An arginine on a helix of the target, flanked by alanines and a methionine, offers a binder both a positive charge and a nonpolar patch to rest on. The target is a zinc finger DksA/TraR C4-type domain-containing protein from Candidatus Yanofskybacteria.

Target sequence: MDKEELKKLLENLNNRVKEIDNELASIATENPLVRGDFNVRVEDVGQSQEDAAQEAGELDRQQALVNTLETERKDVITTINKIKSGEYGRCEKCSTDINPARLRAMPAALFCIGCAKKTRF

Starting 64-residue minibinder: SDDEIIQILRALQFLFQAAKKSGGSGDSFFIKSIIRKILDVLVERTDDDSILKKIYDFRQELQQ

Folding the sequences together gives this model.
Amino acid sequence: MDKEELKKLLENLNNRVKEIDNELASIATENPLVRGDFNVRVEDVGQSQEDAAQEAGELDRQQALVNTLETERKDVITTINKIKSGEYGRCEKCSTDINPARLRAMPAALFCIGCAKKTRF
Amino acid sequence: SDDEIIQILRALQFLFQAAKKSGGSGDSFFIKSIIRKILDVLVERTDDDSILKKIYDFRQELQQ
Repeated sequence: MDKEELKKLLENLNNRVKEIDNELASIATENPLVRGDFNVRVEDVGQSQEDAAQEAGELDRQQALVNTLETERKDVITTINKIKSGEYGRCEKCSTDINPARLRAMPAALFCIGCAKKTRF
Repeated sequence: SDDEIIQILRALQFLFQAAKKSGGSGDSFFIKSIIRKILDVLVERTDDDSILKKIYDFRQELQQ
């Protein structure tokens, strides 16, 4: 990738980190339990278990979103650091150049196709 | 397989359009994040430049 493409990518990645941080902060404000232990309510026995199940389901959904965003955030930051260090576009396992089409399709790609397949199994 | 990847891409495009019609930017943000993660998995399963291009084009659509 040329220097102009990398500059645009770096700007997009920095903006993406800001978006993720804003969303994580919003989730934490709406539901403080998402990032801590699930707070098991001491419920009235024999009352609506449907409300408790609905709360647990919503907490699970928000935790899955947080996990997804944190994983993306980590990958984005790793990519930013590689661009800054001049190591972007090289496979982290075998140091070969990653196919540019793969880098465009997945800007945070860390591995070439051969190493990516091995890692996924 | 590449055929399965194409089917998954179609399903993700329908999911994205459905999320846009529902109108919530918060829900749209979550759906986009899930779709991006799935696209990353698909990129790791193929070396076909045509499929990689379709993934790139869809990723650009998500950035709007």

That arginine, Arg102, meets the binder's second and third helices and the loop between them. All structures and binding changes here are a model's predictions, not measurements. Each design makes substitutions in the running best, initially the starting binder.

## Design 1

Q: What does I55M do in helix 3?

A: The modelled interaction gets weaker. Binder Ile55 rests on target Ala105, and the variant cannot be placed reliably. Flexible methionine may fit that spot less well.

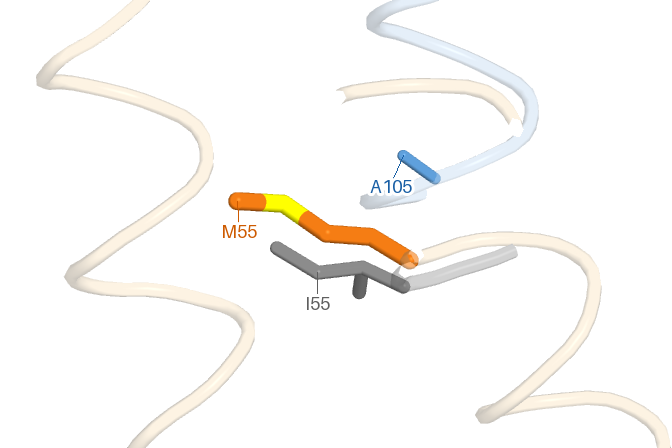
I55M beside target Ala105, with the old side chain gray, the new one orange and the target blue. Each close-up shows one of several predicted models, with close polar atoms joined by dashes; only those that persist from model to model count as bonds in the text.

## Design 2

Q: How does F30L fare in helix 2?

A: It is predicted to be neutral and is not kept. Leucine preserves phenylalanine's contact with target Leu65, suggesting that the ring is dispensable there.

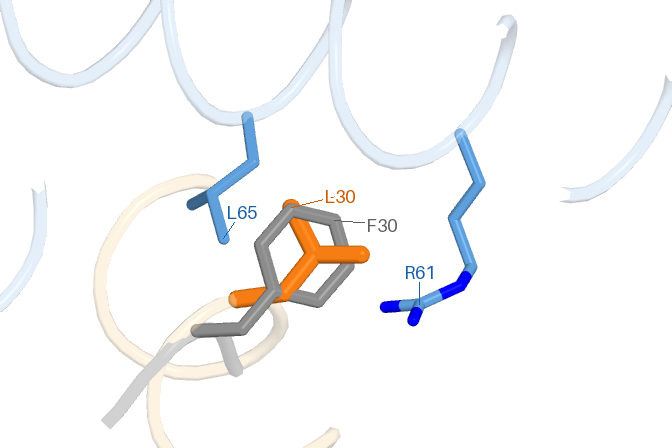
F30L with target Arg61 and Leu65.

## Design 3

Q: What follows from R36E/D47L/R59K?

A: The design scores below the running best, with no dependable pose. Removing the like-charge pairing with target Arg16 could help, but leucine cannot reproduce binder Asp47's salt bridge to target Arg102. The separate effects are unknown.

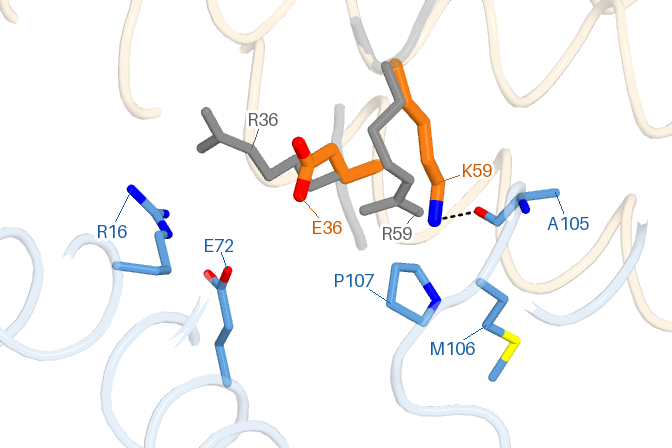
R59K and R36E with target Arg16, Glu72, Ala105 and Pro107.

## Design 4

Q: How does F29R/D47E/R59Y compare?

A: It is predicted to be deleterious, and its placement is uncertain. Possible costs include binder Phe29's packing against target Arg16, Glu23 and Leu69, and binder Arg59's hydrogen bond to the target's Ala105 backbone.

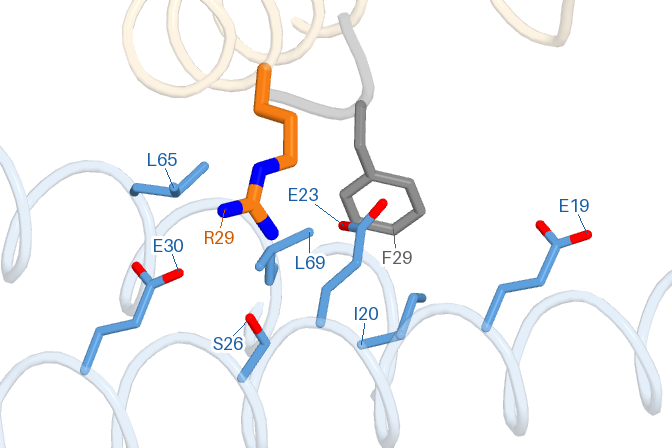
F29R with target Glu19, Glu23, Leu65 and Leu69.

## Design 5

Q: What happens with D40E/L52E/R59E?

A: The modelled interaction weakens, and no clear pose emerges. Binder Leu52 lies against target Ala101, Arg102 and Ala105, where burying a carboxylate may be costly despite the nearby arginine. The other substitutions could also contribute.

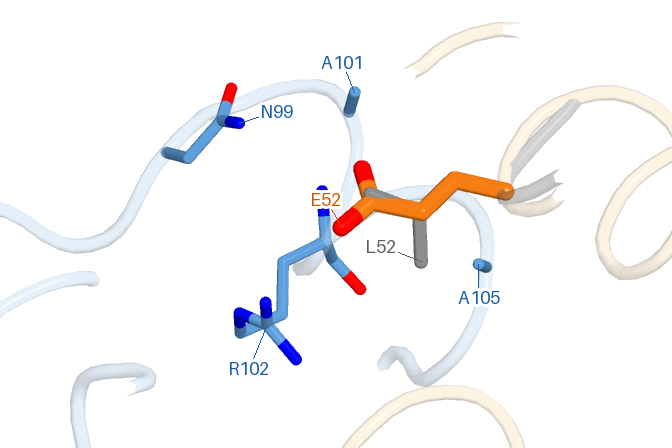
L52E overlaid on the earlier pose, with target Ala101, Arg102 and Ala105.

## Design 6

Q: What is the effect of S33A in helix 2?

A: It scores about level with the running best and is set aside. Serine only grazes target Arg16, Thr68, Leu69 and Glu72, and alanine still brushes the last two, so little seems at stake.

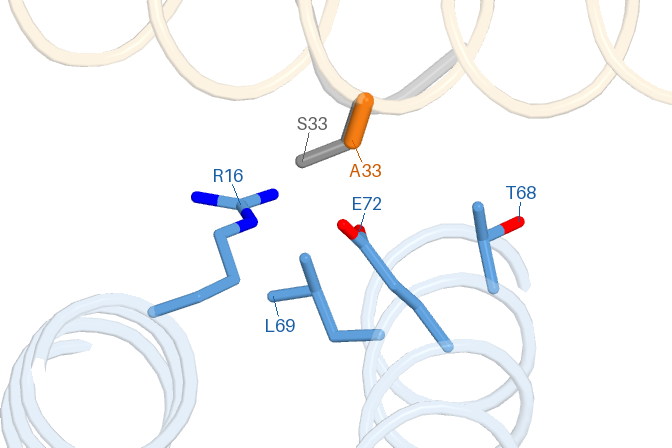
S33A with target Arg16, Thr68, Leu69 and Glu72.

## Design 7

Q: Where does F30S/L52V/R59A land?

A: It scores below the running best and lacks a reliable pose. All three side chains shrink, plausibly giving up packing on target Leu65, the patch around Ala105, and Pro107, respectively.

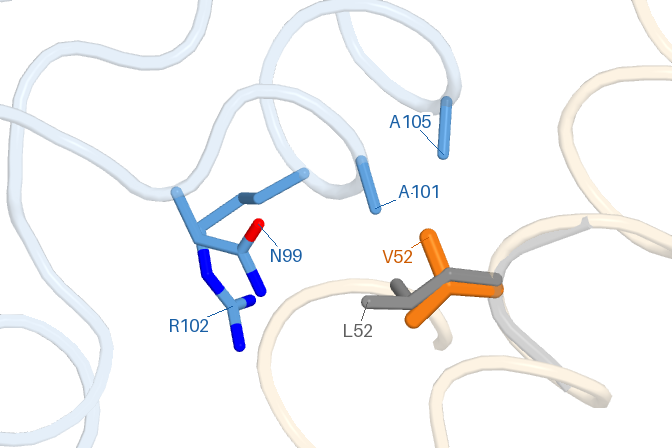
L52V overlaid on the earlier pose, with target Ala101, Arg102 and Ala105.

## Design 8

Q: What comes of R36P/V43Y/R59F?

A: The set is predicted to be deleterious. Without a trustworthy pose, the reasons are tentative: proline may disrupt helix 2, tyrosine may crowd target Arg102 and Met106, and phenylalanine cannot donate arginine's hydrogen bond to target Ala105.

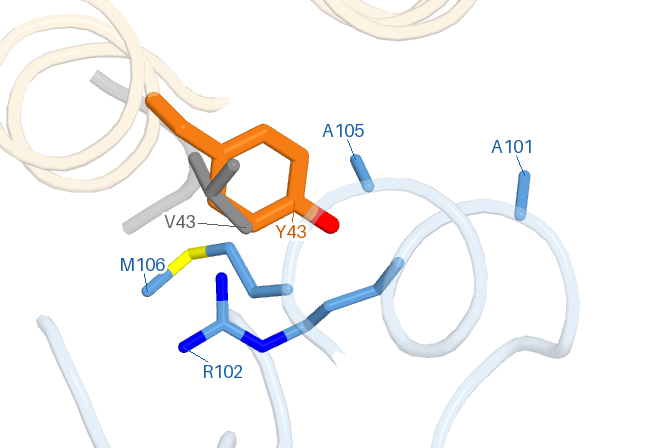
V43Y with target Ala101, Arg102, Ala105 and Met106.

## Design 9

Q: What does L52Y do in helix 3?

A: The modelled interaction gets stronger, making this the running best. Tyrosine keeps leucine's packing on target Ala101, Arg102 and Ala105 and adds a hydrogen bond to Arg102, so a ring with a polar tip seems to suit this patch. Elsewhere, binder Ser33 gains a hydrogen bond to target Glu72, while binder Thr46 loses its backbone bond to target Arg102.

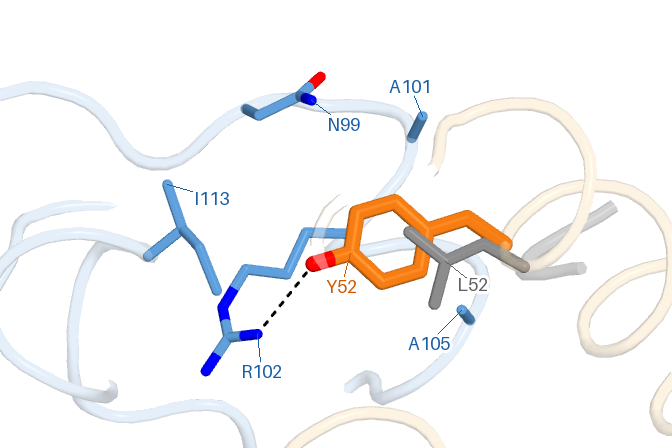
L52Y with target Asn99, Ala101, Arg102 and Ala105.

## Design 10

Q: How does K37V/D49Q/Y56K fare?

A: It scores below the running best. Binder Asp49's hydrogen bond to target Asn99 fades to a light touch with glutamine, a possible cause. Valine loses a glancing contact with target Thr71, while the new lysine still meets target Arg104. Binder Ser33 and Arg36 also lose their bonds to target Glu72.

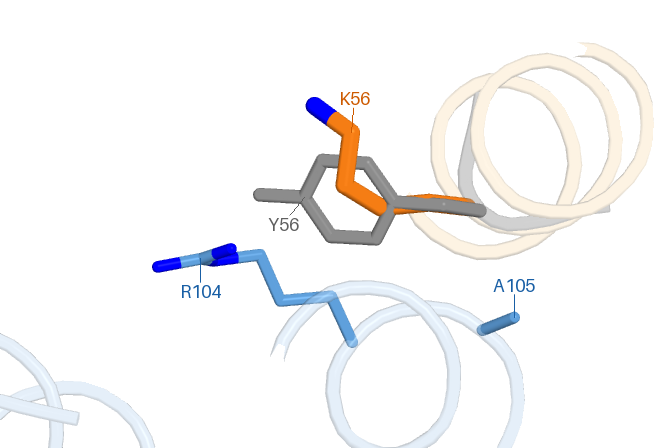
Y56K with target Arg104 and Ala105.

## Design 11

Q: What happens with F30Y/V43A/E44D in helix 2?

A: The trio is predicted to be beneficial and is carried forward. Binder Tyr30 keeps target Leu65 and trades Thr68 for Ile27 and a hydrogen bond to Glu23. Binder Ala43 packs less widely than valine but retains target Met106 and the backbone bond to Arg102. Binder Asp44 preserves the salt bridge to target Arg102 and adds a backbone hydrogen bond to Arg120. No single substitution can take the credit.

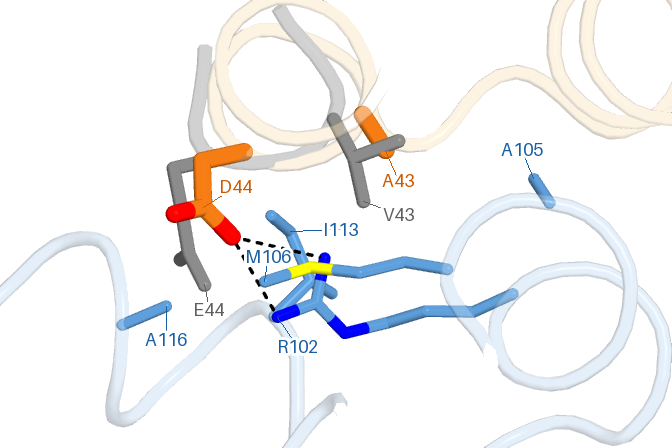
E44D and V43A with target Arg102, Ala105 and Met106.

## Design 12

Q: What does S33A do in this background?

A: The modelled interaction is about unchanged, so serine stays. Alanine loses the hydrogen bond to target Glu72, which apparently contributes little.

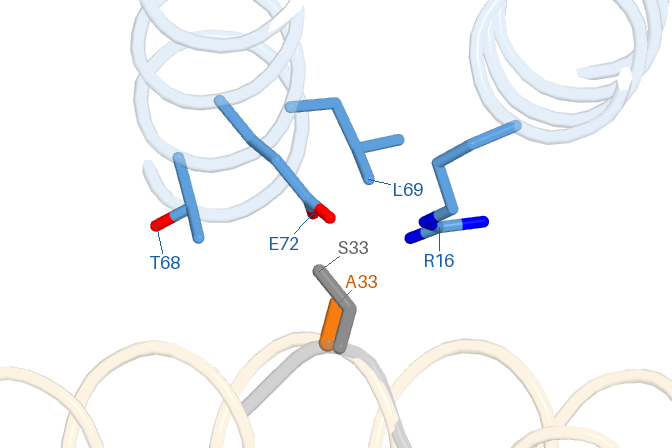
S33A near target Arg16, Thr68, Leu69 and Glu72.

## Design 13

Q: How does I55V/Y56M/Q63M in helix 3 compare?

A: It scores far below the running best and cannot be positioned with confidence. Binder Ile55 and Tyr56 lean on target Ala105 and Arg104, whereas binder Gln63 only skims target Asn12. Disturbed packing at the first two is a reasonable guess.

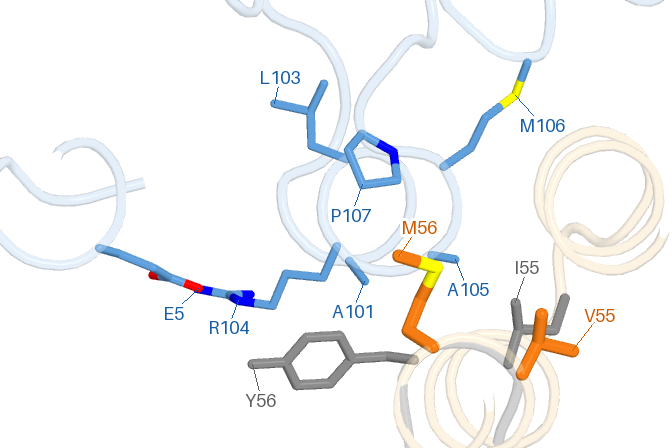
Y56M and I55V overlaid on the earlier pose, with target Arg104 and Ala105.

## Design 14

Q: What follows from S33A/R36H/I55V?

A: The modelled interaction gets weaker, and the binder shifts. Its positions 33 and 36 lose target Glu72 and Arg16, though valine still reaches target Ala105. Since S33A alone is neutral, suspicion falls on the other two or on the combination.

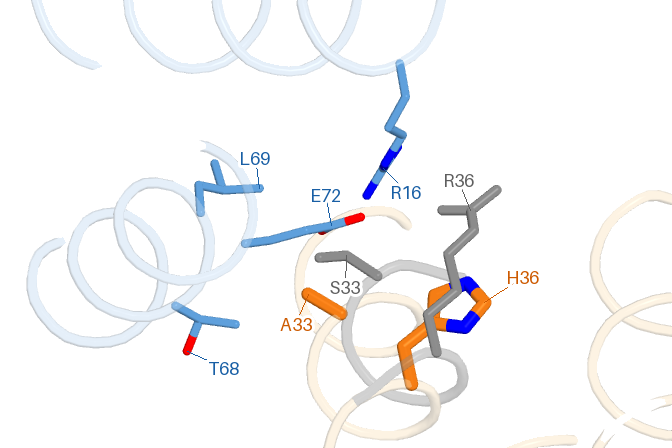
S33A and R36H with target Arg16, Thr68, Leu69 and Glu72.

## Design 15

Q: What is the effect of S22A in helix 1?

A: It is predicted to be neutral and is not adopted. Neither side chain consistently touches the target. Binder Tyr30 loses its contacts with target Glu23, suggesting that they are not essential.

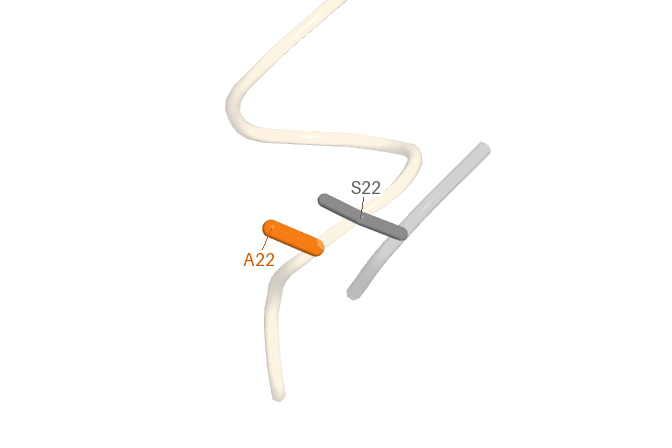
S22A, with no target residue close enough to draw.

## Design 16

Q: Where does E4P/F29L/D44N land?

A: It scores far above the running best and replaces it. Binder position 4, in helix 1, makes no lasting target contact before or after. Binder Leu29 keeps only target Glu23 from phenylalanine's wider packing, and binder Asn44 exchanges the salt bridge to target Arg102 for a hydrogen bond while staying on Met106.

The pose shifts, and binder Lys37 and Gln63 gain hydrogen bonds to target Thr68 and the Asn12 backbone, while binder Tyr30 and Ser33 lose theirs. Repositioning may help, but the contacts do not clearly explain so large a gain.

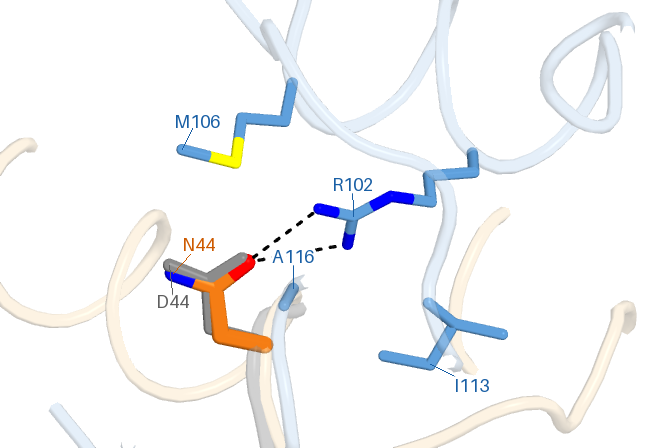
D44N with target Arg102, Met106, Ile113 and Ala116.

## Design 17

Q: What does F14R do in helix 1?

A: The modelled interaction holds roughly steady, and the running best stands. Neither residue engages the target consistently, which probably explains the tolerance.

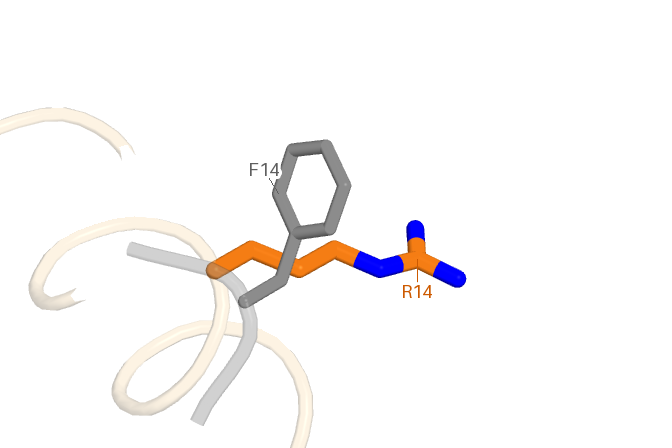
F14R, with no target residue near enough to show.

## Design 18

Q: What comes of D49Y/Y52W/Y56Q in helix 3?

A: The modelled interaction gets much weaker, leaving no credible pose. The replaced residues hydrogen-bond to target Asn99 and cover Ala101, Arg102, Arg104 and Ala105. Added bulk at the first two positions and a lost ring at the third may spoil that fit.

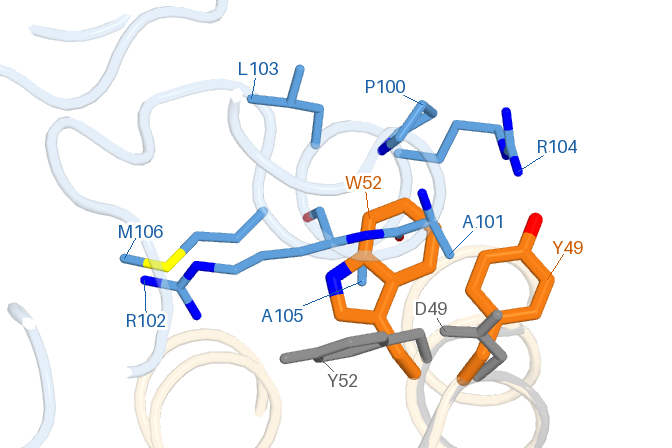
Y52W and D49Y overlaid on the earlier pose, with target Ala101, Arg102 and Ala105.

## The resulting binder

Design 16 is the overall best and scores far above the start, carrying E4P/F29L/F30Y/V43A/E44N/L52Y.

Final sequence: SDDPIIQILRALQFLFQAAKKSGGSGDSLYIKSIIRKILDVLANRTDDDSIYKKIYDFRQELQQ

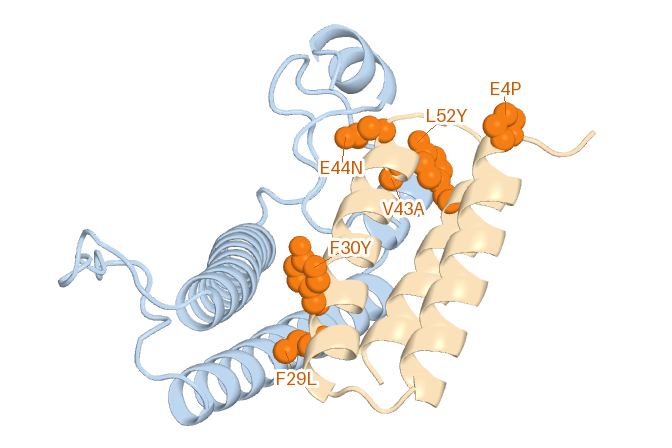
The final complex, with the target pale blue, the binder pale orange and side chains that differ from the start as orange spheres.

The predictions favor a binder that covers the target from Asn99 to Pro107. On binder helix 3, the clearest preference is tyrosine at 52, the only gain traced to a single substitution. Around it, the best design keeps a short hydrogen-bonding Asp49, a branched nonpolar Ile55, an aromatic Tyr56 and a long donor, Arg59, that reaches the target backbone.

On binder helix 2, small Ala43 and polar Asn44 meet target Arg102 and Met106, with no negative charge needed at 44. Binder Leu29 and Tyr30 are also favored, though all four arrive in combinations. Binder Lys37, Gln60 and Gln63 supply hydrogen bonds to target Thr68 and Asn12.

The predictions disfavor methionine at binder position 55 and every tested combination that replaces binder Arg36, Asp47, Asp49, Tyr56 or Arg59, although none of those five is tested alone.